The binder covered the N-terminal portion of a pentapeptide repeat-containing protein from Microcystis aeruginosa, a surface of loops and short helical stretches where aliphatic and aromatic side chains lay among polar and charged ones. No binding was measured: every structure and outcome described here was computed.

Target sequence: MANLTGAILINANFASVKLVGAKLVNADFTGVKIRDALNFSSADLTGAKFIDADVSMCDFRGANLTNVDFRGASLSGANLSSANTTGADFRGAHLENTIMPDGSRHE

Starting design, an 83-residue minibinder: NEEEVVYTPENVEELVDDVDEVADELLEEIKDERLRERIKEKVKEALVEYLKKGGRITKEKLVAAVAAAILKAISEIKEEEEQ

The two are predicted to dock like this:
Amino acid sequence: MANLTGAILINANFASVKLVGAKLVNADFTGVKIRDALNFSSADLTGAKFIDADVSMCDFRGANLTNVDFRGASLSGANLSSANTTGADFRGAHLENTIMPDGSRHE
Amino acid sequence: NEEEVVYTPENVEELVDDVDEVADELLEEIKDERLRERIKEKVKEALVEYLKKGGRITKEKLVAAVAAAILKAISEIKEEEEQ
């Protein structure tokens, strides 16, 4: 049991979930705790919800984040380069060291 | 006029089959077969339970629903291992 548990933990890796370019329109990720780099690059996340989610260090490069709800989310260290954030709601979000759509780093 | 397929308790078997197909694609890079199956079982359980509580899932939004359920399942697995 302990060895199987340890093996499962070692291999539980969000970064291996294949979401690059995925169609995730209106997906509800409210409250999800992603404590690992997950690749959402080029995904269509139009209208998705990340309310109070922990998406720190996640890769959103080139993603469509139109009208996404990031209220209360942690985006610390996330990469939003080239993402479309038109209409996205960042109220209460944590943006320390986030790479913004224009490539600049939020402090 | 309403040709959109909506999963309901009457077609749970169709949901389960379609979830397996979508999950296999999204999880194909996870090489640990036991982990993949554990994630898939949590996803199927969550989405079937959602339907039984009156929730709505359409075929058009299935990928989004499965992706969200996958991330929640992985988050739960990691929390269980940390506690």

The binder's third helix lay across the target's Phe14, Leu24 and Phe29, while the end of its first helix and the following loop met Ser16 and Lys18. Each step edited the best binder so far, the incumbent, and was compared with it. Edits carried forward only when a variant became the incumbent.

## Step 1: Glu25 and Leu71

This variant had tryptophan in place of Glu25, which grazed the target's Lys18, and methionine in place of Leu71, which sat against the target's Phe14, Leu19, Phe29, Leu38 and Phe40. Predicted binding was sharply reduced, and the complex could not be modelled reliably. Flexible methionine may have filled that hydrophobic cluster less well than branched leucine, although the bulky tryptophan could also have been responsible.

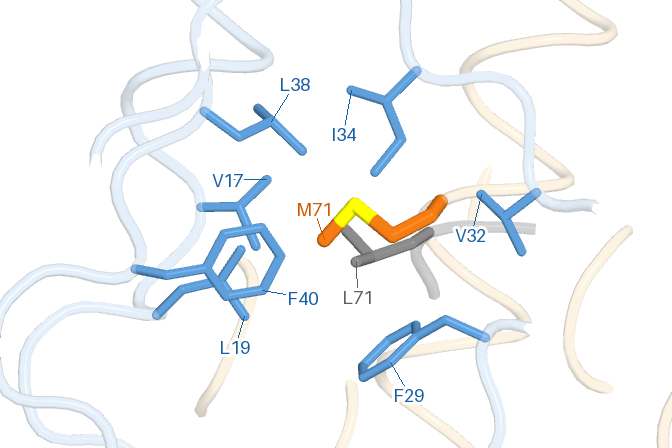
Methionine in place of Leu71 among target residues including Leu19, Phe29 and Leu38, with the old side chain gray, the new one orange and the target's residues blue. In every panel, a dashed line is a polar contact in that particular model; only those that persist from model to model count as bonds in the text.

## Step 2: Ser75 and Glu81

Helix 3 received aspartate in place of Ser75, which hydrogen-bonded to the backbone of target Lys33, and arginine in place of Glu81, which touched target Thr5 and Leu9. The pair was predicted to impair binding. Asp75 kept the hydrogen bond and added packing against Lys33, but Arg81 retained only Leu9. The binder's Leu35 and Leu71 also lost target Ala12 and Leu19, respectively, suggesting a slight shift in seating.

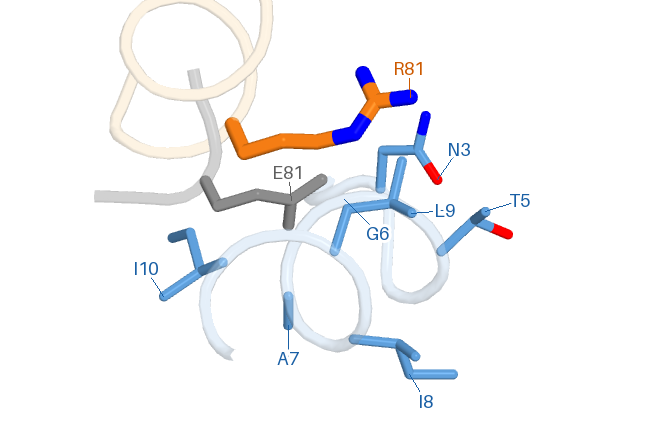
Arginine in place of Glu81, near target Thr5 and Leu9.

## Step 3: Asp32 and Ala64

The edits were glutamate in place of Asp32, a loop residue that brushed target Asn11, and valine in place of Ala64, which nestled against target Leu24 and Ala27 from helix 3. Predicted binding fell steeply, with no dependable pose. Valine's two extra methyl groups may have crowded a close approach between the chains.

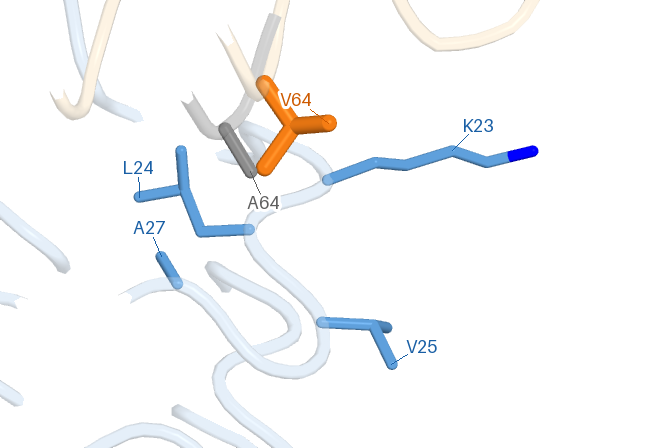
Valine in place of Ala64, beside target Leu24 and Ala27.

## Step 4: Asp32 and Ala64 again

The same sites, by target Asn11 and target Leu24 and Ala27, took serine in place of Asp32 and threonine in place of Ala64. These edits were predicted to impair binding, and the binder's placement was uncertain. Threonine branches like valine and may have posed the same difficulty, though the loop edit could not be excluded.

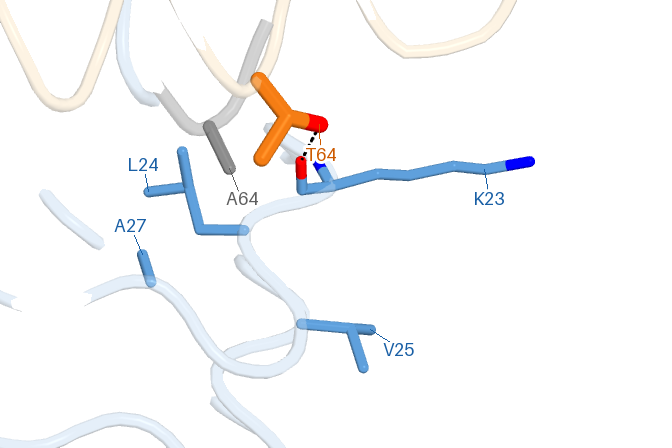
Threonine in place of Ala64, with target Lys23, Leu24, Val25 and Ala27.

## Step 5: Glu29 and Ala67

This step put serine in place of Glu29, a loop residue resting on target Ser16, and leucine in place of Ala67, which lightly touched target Leu19, Leu24 and Phe29 from helix 3. Predicted binding was greatly reduced, and no trustworthy complex emerged. Leucine suited those hydrophobic neighbours chemically but perhaps lacked room; shortening the loop side chain may also have mattered.

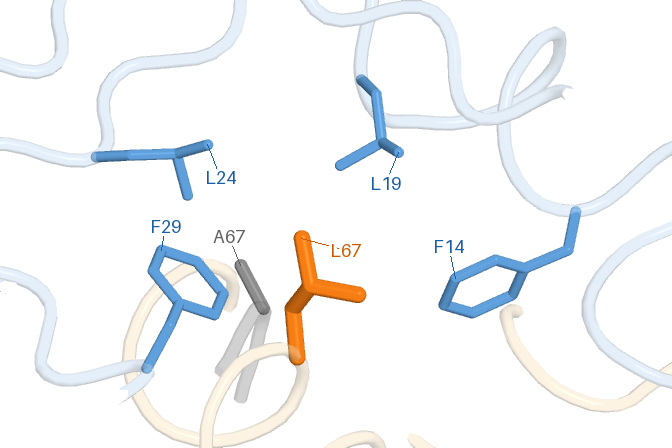
Leucine in place of Ala67, facing target Phe14, Leu19, Leu24 and Phe29.

## Step 6: Ala64

The sole edit was glutamine in place of Ala64, the methyl side chain against target Leu24 and Ala27. It was predicted to impair binding and left the pose unresolved. Here the loss could be assigned to position 64. Together with the valine and threonine variants, it suggested a space too tight for larger side chains.

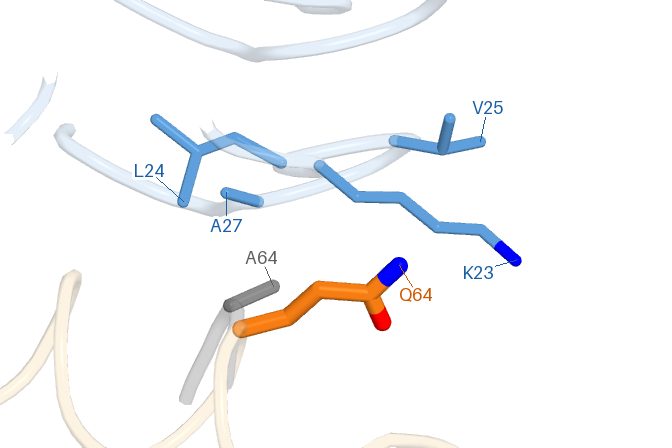
Glutamine in place of Ala64, next to target Leu24 and Ala27.

## Step 7: Ile74 and Ile77

Helix 3 was given valine in place of Ile74, which leaned on target Phe14, and threonine in place of Ile77, which had no consistent partner. Predicted binding was reduced. Val74 still met Phe14 and Thr77 reached target Leu9, but the binder's Ile70, Leu71 and Glu81 lost target Val17, Leu19 and Leu9, respectively. Trimming two isoleucines probably loosened the packing along the helix.

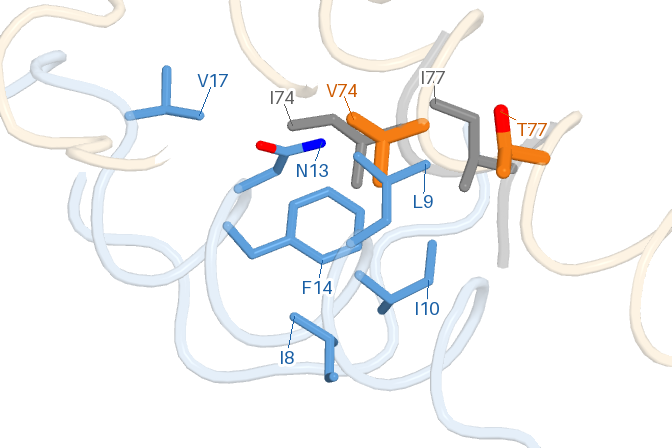
Valine in place of Ile74 and threonine in place of Ile77, near target Leu9 and Phe14.

## Step 8: Val63 and Ser75

The variant carried glutamate in place of Val63, which skimmed target Lys23 and Leu24, and asparagine in place of Ser75, the backbone partner of target Lys33. It was predicted to improve binding and became the incumbent. Asn75 kept the hydrogen bond and also packed against Lys33. Glu63 made only glancing contacts, and the binder's Glu82 lost its salt bridge to target Arg35. The added packing may have helped, but aspartate had made the same contacts in step 2 without a net gain. Asparagine's neutrality or Glu63's charge near Lys23 could also have contributed.

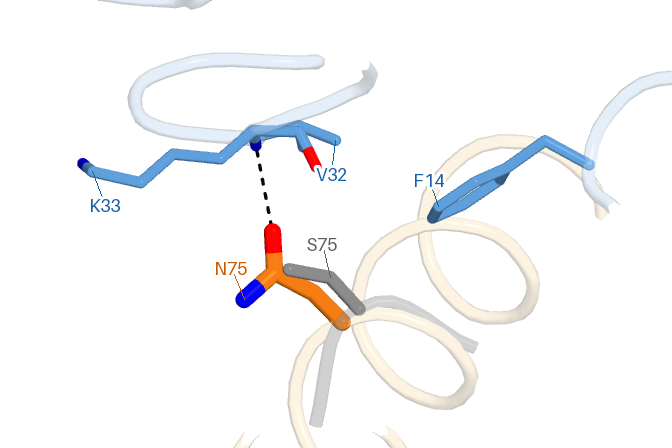
Asparagine in place of Ser75, with target Phe14, Val32 and Lys33.

## Step 9: Ala64 and Ala68

Next came serine in place of Ala64, against target Leu24 and Ala27, and serine in place of Ala68, against target Phe29. Predicted binding dropped substantially. Ser64 kept Leu24 but lost Ala27, while Ser68 still met Phe29. Smallness alone was apparently insufficient: hydroxyl groups are costly to bury against nonpolar surfaces, and serine favors a helix less than alanine does.

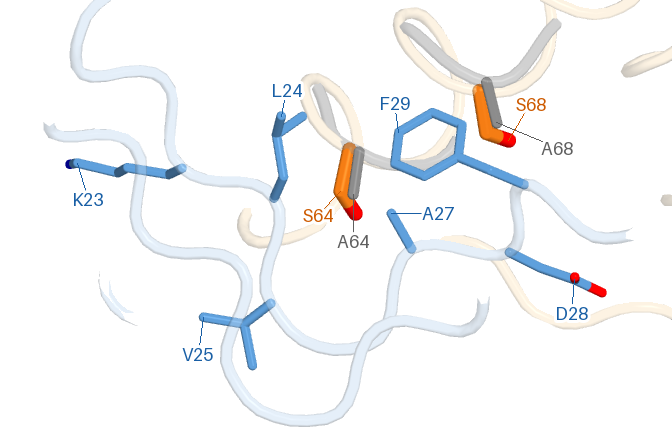
Serine in place of both Ala64 and Ala68, opposite target Leu24, Ala27 and Phe29.

## Step 10: Ala64 and Ile70

This step combined leucine in place of Ala64, next to target Leu24 and Ala27, with alanine in place of Ile70, which covered target Val17. The combination was predicted to impair binding severely, and no reliable arrangement was found. It plausibly overfilled one site while hollowing out another.

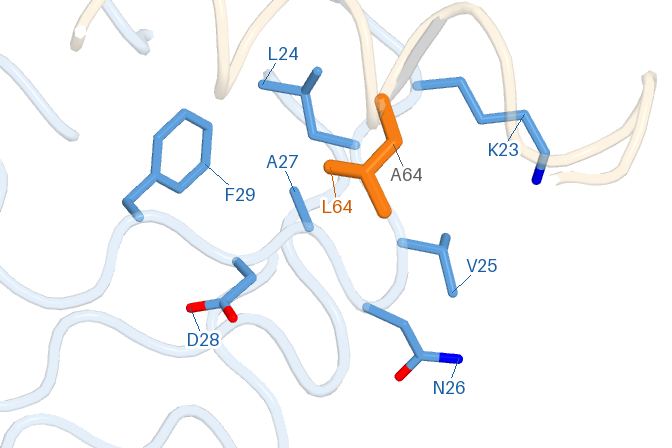
Leucine in place of Ala64 near target Leu24 and Ala27, with the variant superimposed on the earlier design's pose.

## Step 11: Leu27 and Ala68

The edits were alanine in place of Leu27, a helix 1 residue just reaching target Val17, and arginine in place of Ala68, which lay on target Phe29. Predicted binding was much reduced, with the pose in doubt. A long, charged side chain probably fitted poorly where a methyl group had met the ring, and losing leucine may have weakened the binder's own packing.

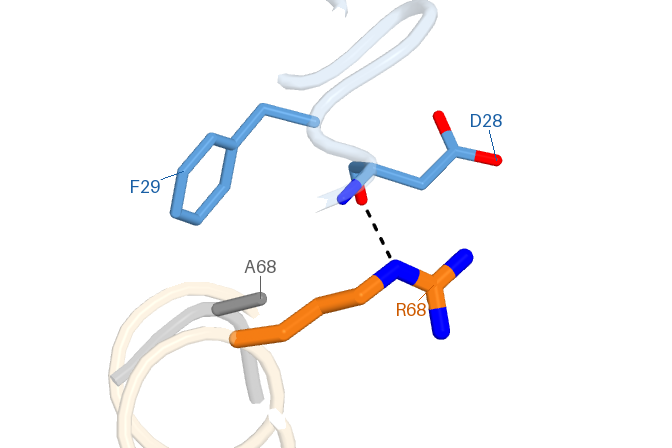
Arginine in place of Ala68, beside target Asp28 and Phe29.

## Step 12: Asp32 and Arg34

This variant had proline in place of Asp32, by then without a steady partner, and leucine in place of Arg34, which grazed target Leu4 from helix 2. Predicted binding was essentially unchanged, so the incumbent stayed. Both new residues met target Ile8, and the binder's Glu29 and Ile30 gained contacts. However, its Ile70 lost target Val17, and its Leu71 lost target Phe14 and Leu19. Gains at the edge seemed to offset losses at the centre.

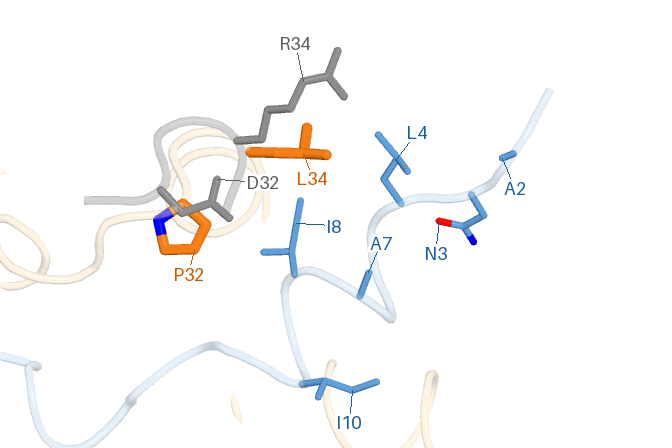
Proline in place of Asp32 and leucine in place of Arg34, near target Leu4 and Ile8.

## Step 13: Arg34 and Ala68

The binder received tyrosine in place of Arg34, at the fringe by target Leu4, and histidine in place of Ala68, against target Phe29. A large reduction in binding was predicted, without a credible pose. Like serine and arginine, histidine was bigger and more polar than alanine, which pointed to position 68, although none of these edits was tested alone.

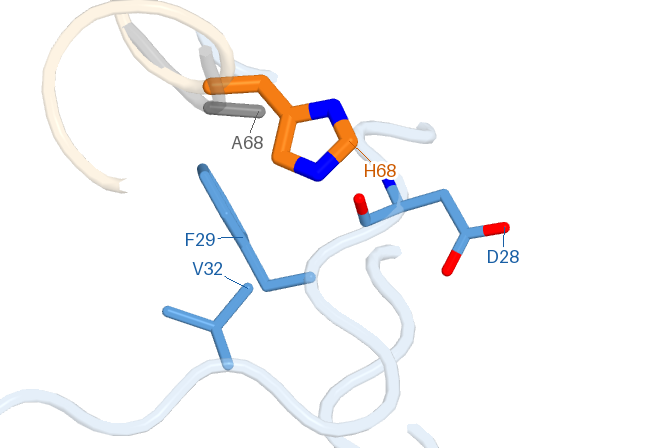
Histidine in place of Ala68, with target Asp28, Phe29 and Val32.

## Step 14: Ile30

The single edit was methionine in place of Ile30, a loop residue touching target Ser16. Predicted binding was improved, making this the incumbent. Met30 reached target Asn13 as well as Ser16, probably because its longer, unbranched chain could follow the surface. Elsewhere, the binder's Glu63 and Glu81 gained target Lys23 and Ile10, respectively, while its Leu71 lost target Leu19 and its Lys78 lost a salt bridge to target Asp36.

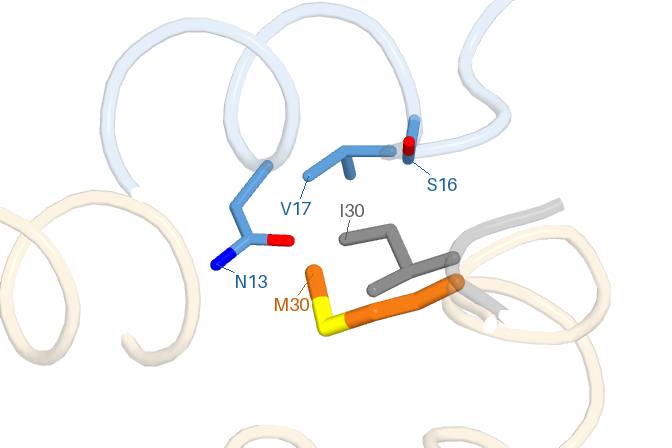
Methionine in place of Ile30, beside target Asn13, Ser16 and Val17.

## Step 15: Glu29 and Lys61

This step placed aspartate in place of Glu29, now only brushing target Ser16 and Lys18, and glutamate in place of Lys61, which grazed target Asn26 from helix 3. The pair was predicted to improve binding and was carried into a new incumbent. Asp29 settled against Lys18, Glu61 had no steady partner, and the binder's Glu81 lost target Ile10. The shorter acid may have fitted the lysine better, and a more negative binder may have suited this lysine-bearing surface.

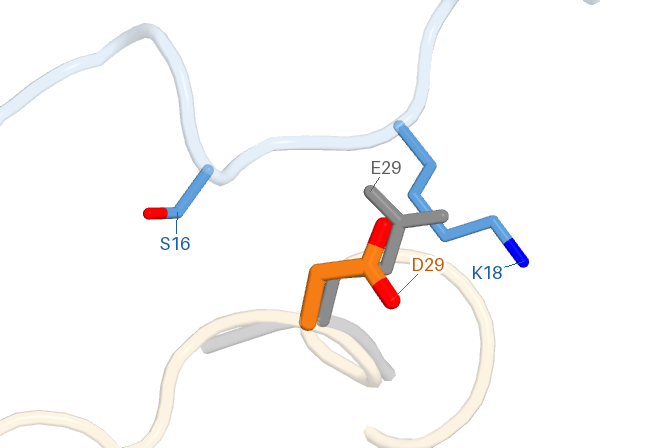
Aspartate in place of Glu29, with target Ser16 and Lys18.

## Step 16: Leu35 and Leu71

The edits were isoleucine in place of Leu35, on target Ala12, and valine in place of Leu71, then surrounded by target Phe14, Val17, Phe29, Val32 and Leu38. Predicted binding was reduced. Ile35 added target Asn11. Val71 gained target Ile34 but lost Val17 and Leu38, and the binder's Lys72 left Phe29. Valine probably matched the cluster's shape less well than leucine.

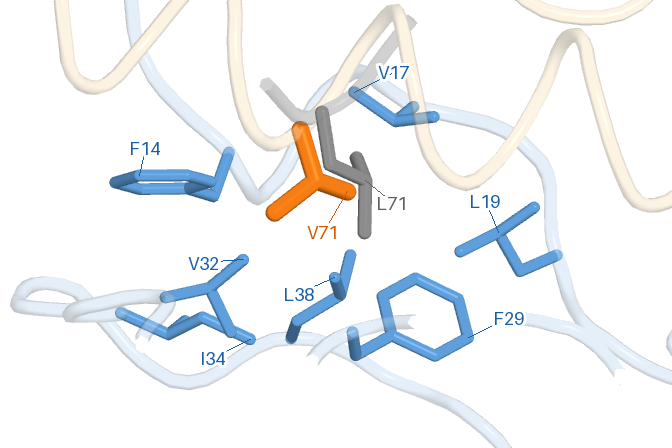
Valine in place of Leu71, amid target Phe14, Val17, Phe29, Val32 and Leu38.

## Step 17: Glu25 and Leu26

Helix 1 took leucine in place of Glu25, which skimmed target Lys18, and arginine in place of Leu26, whose backbone hydrogen-bonded to that lysine's backbone. These edits were predicted to impair binding. Arg26 kept that bond and added another to the same backbone, and the binder's Glu28 gained packing on Lys18. The contacts did not explain the loss; removing an acid and adding a base beside a lysine may have been electrostatically unfavorable.

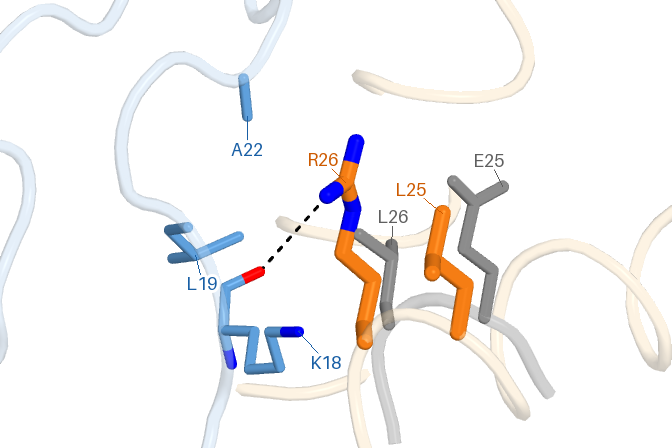
Arginine in place of Leu26 and leucine in place of Glu25, near target Lys18, Leu19 and Ala22.

## Step 18: Leu71 and Asn75

The variant had proline in place of Leu71, within the target's cluster around Phe14 and Phe29, and isoleucine in place of Asn75, which bonded to and packed against target Lys33. Predicted binding declined drastically, and the complex could not be placed with confidence. Proline probably distorted helix 3, while isoleucine could not form a side-chain hydrogen bond.

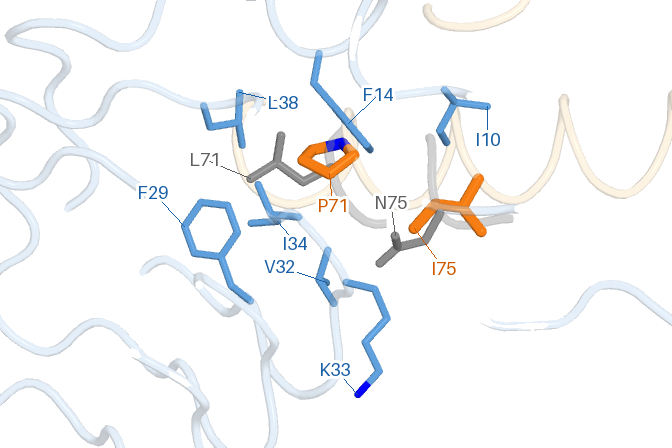
Proline in place of Leu71 and isoleucine in place of Asn75, with target Phe14, Phe29 and Lys33.

## What the predictions favored

The best design overall came from step 15 and carried Asp29, Met30, Glu61, Glu63 and Asn75. Its interface was confidently modelled, and its predicted binding was greatly improved over the start.

Final design: NEEEVVYTPENVEELVDDVDEVADELLEDMKDERLRERIKEKVKEALVEYLKKGGRITKEELEAAVAAAILKAINEIKEEEEQ

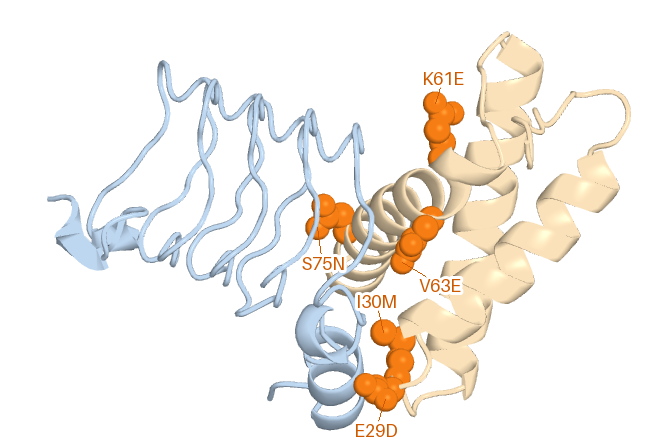
The whole final complex, with the target pale blue, the binder pale orange and side chains differing from the start as orange spheres.

The predictions favored a closely fitted, nonpolar face on the binder's third helix. Leu71 filled the target's cluster of Phe14, Val17, Phe29, Val32 and Leu38, flanked by the binder's Ile70 and Ile74. Alanine was preferred at binder position 64, against target Leu24 and Ala27, and at 68, against target Phe29.

Around this centre, they favored a hydrogen-bond donor such as asparagine at binder position 75 for the backbone of target Lys33, methionine at 30 beside target Ser16, and acidic residues near the target's lysines. In the final model, the binder's Glu28 and Glu60 formed salt bridges with target Lys18 and Lys23, respectively, and its Leu26 paired with the Lys18 backbone.

The features to avoid, inferred mostly from paired edits, were larger or polar side chains at binder positions 64 and 68, bulk at 67, smaller ones at 70, 71 and 74, proline within helix 3, and added positive charge near target Lys18.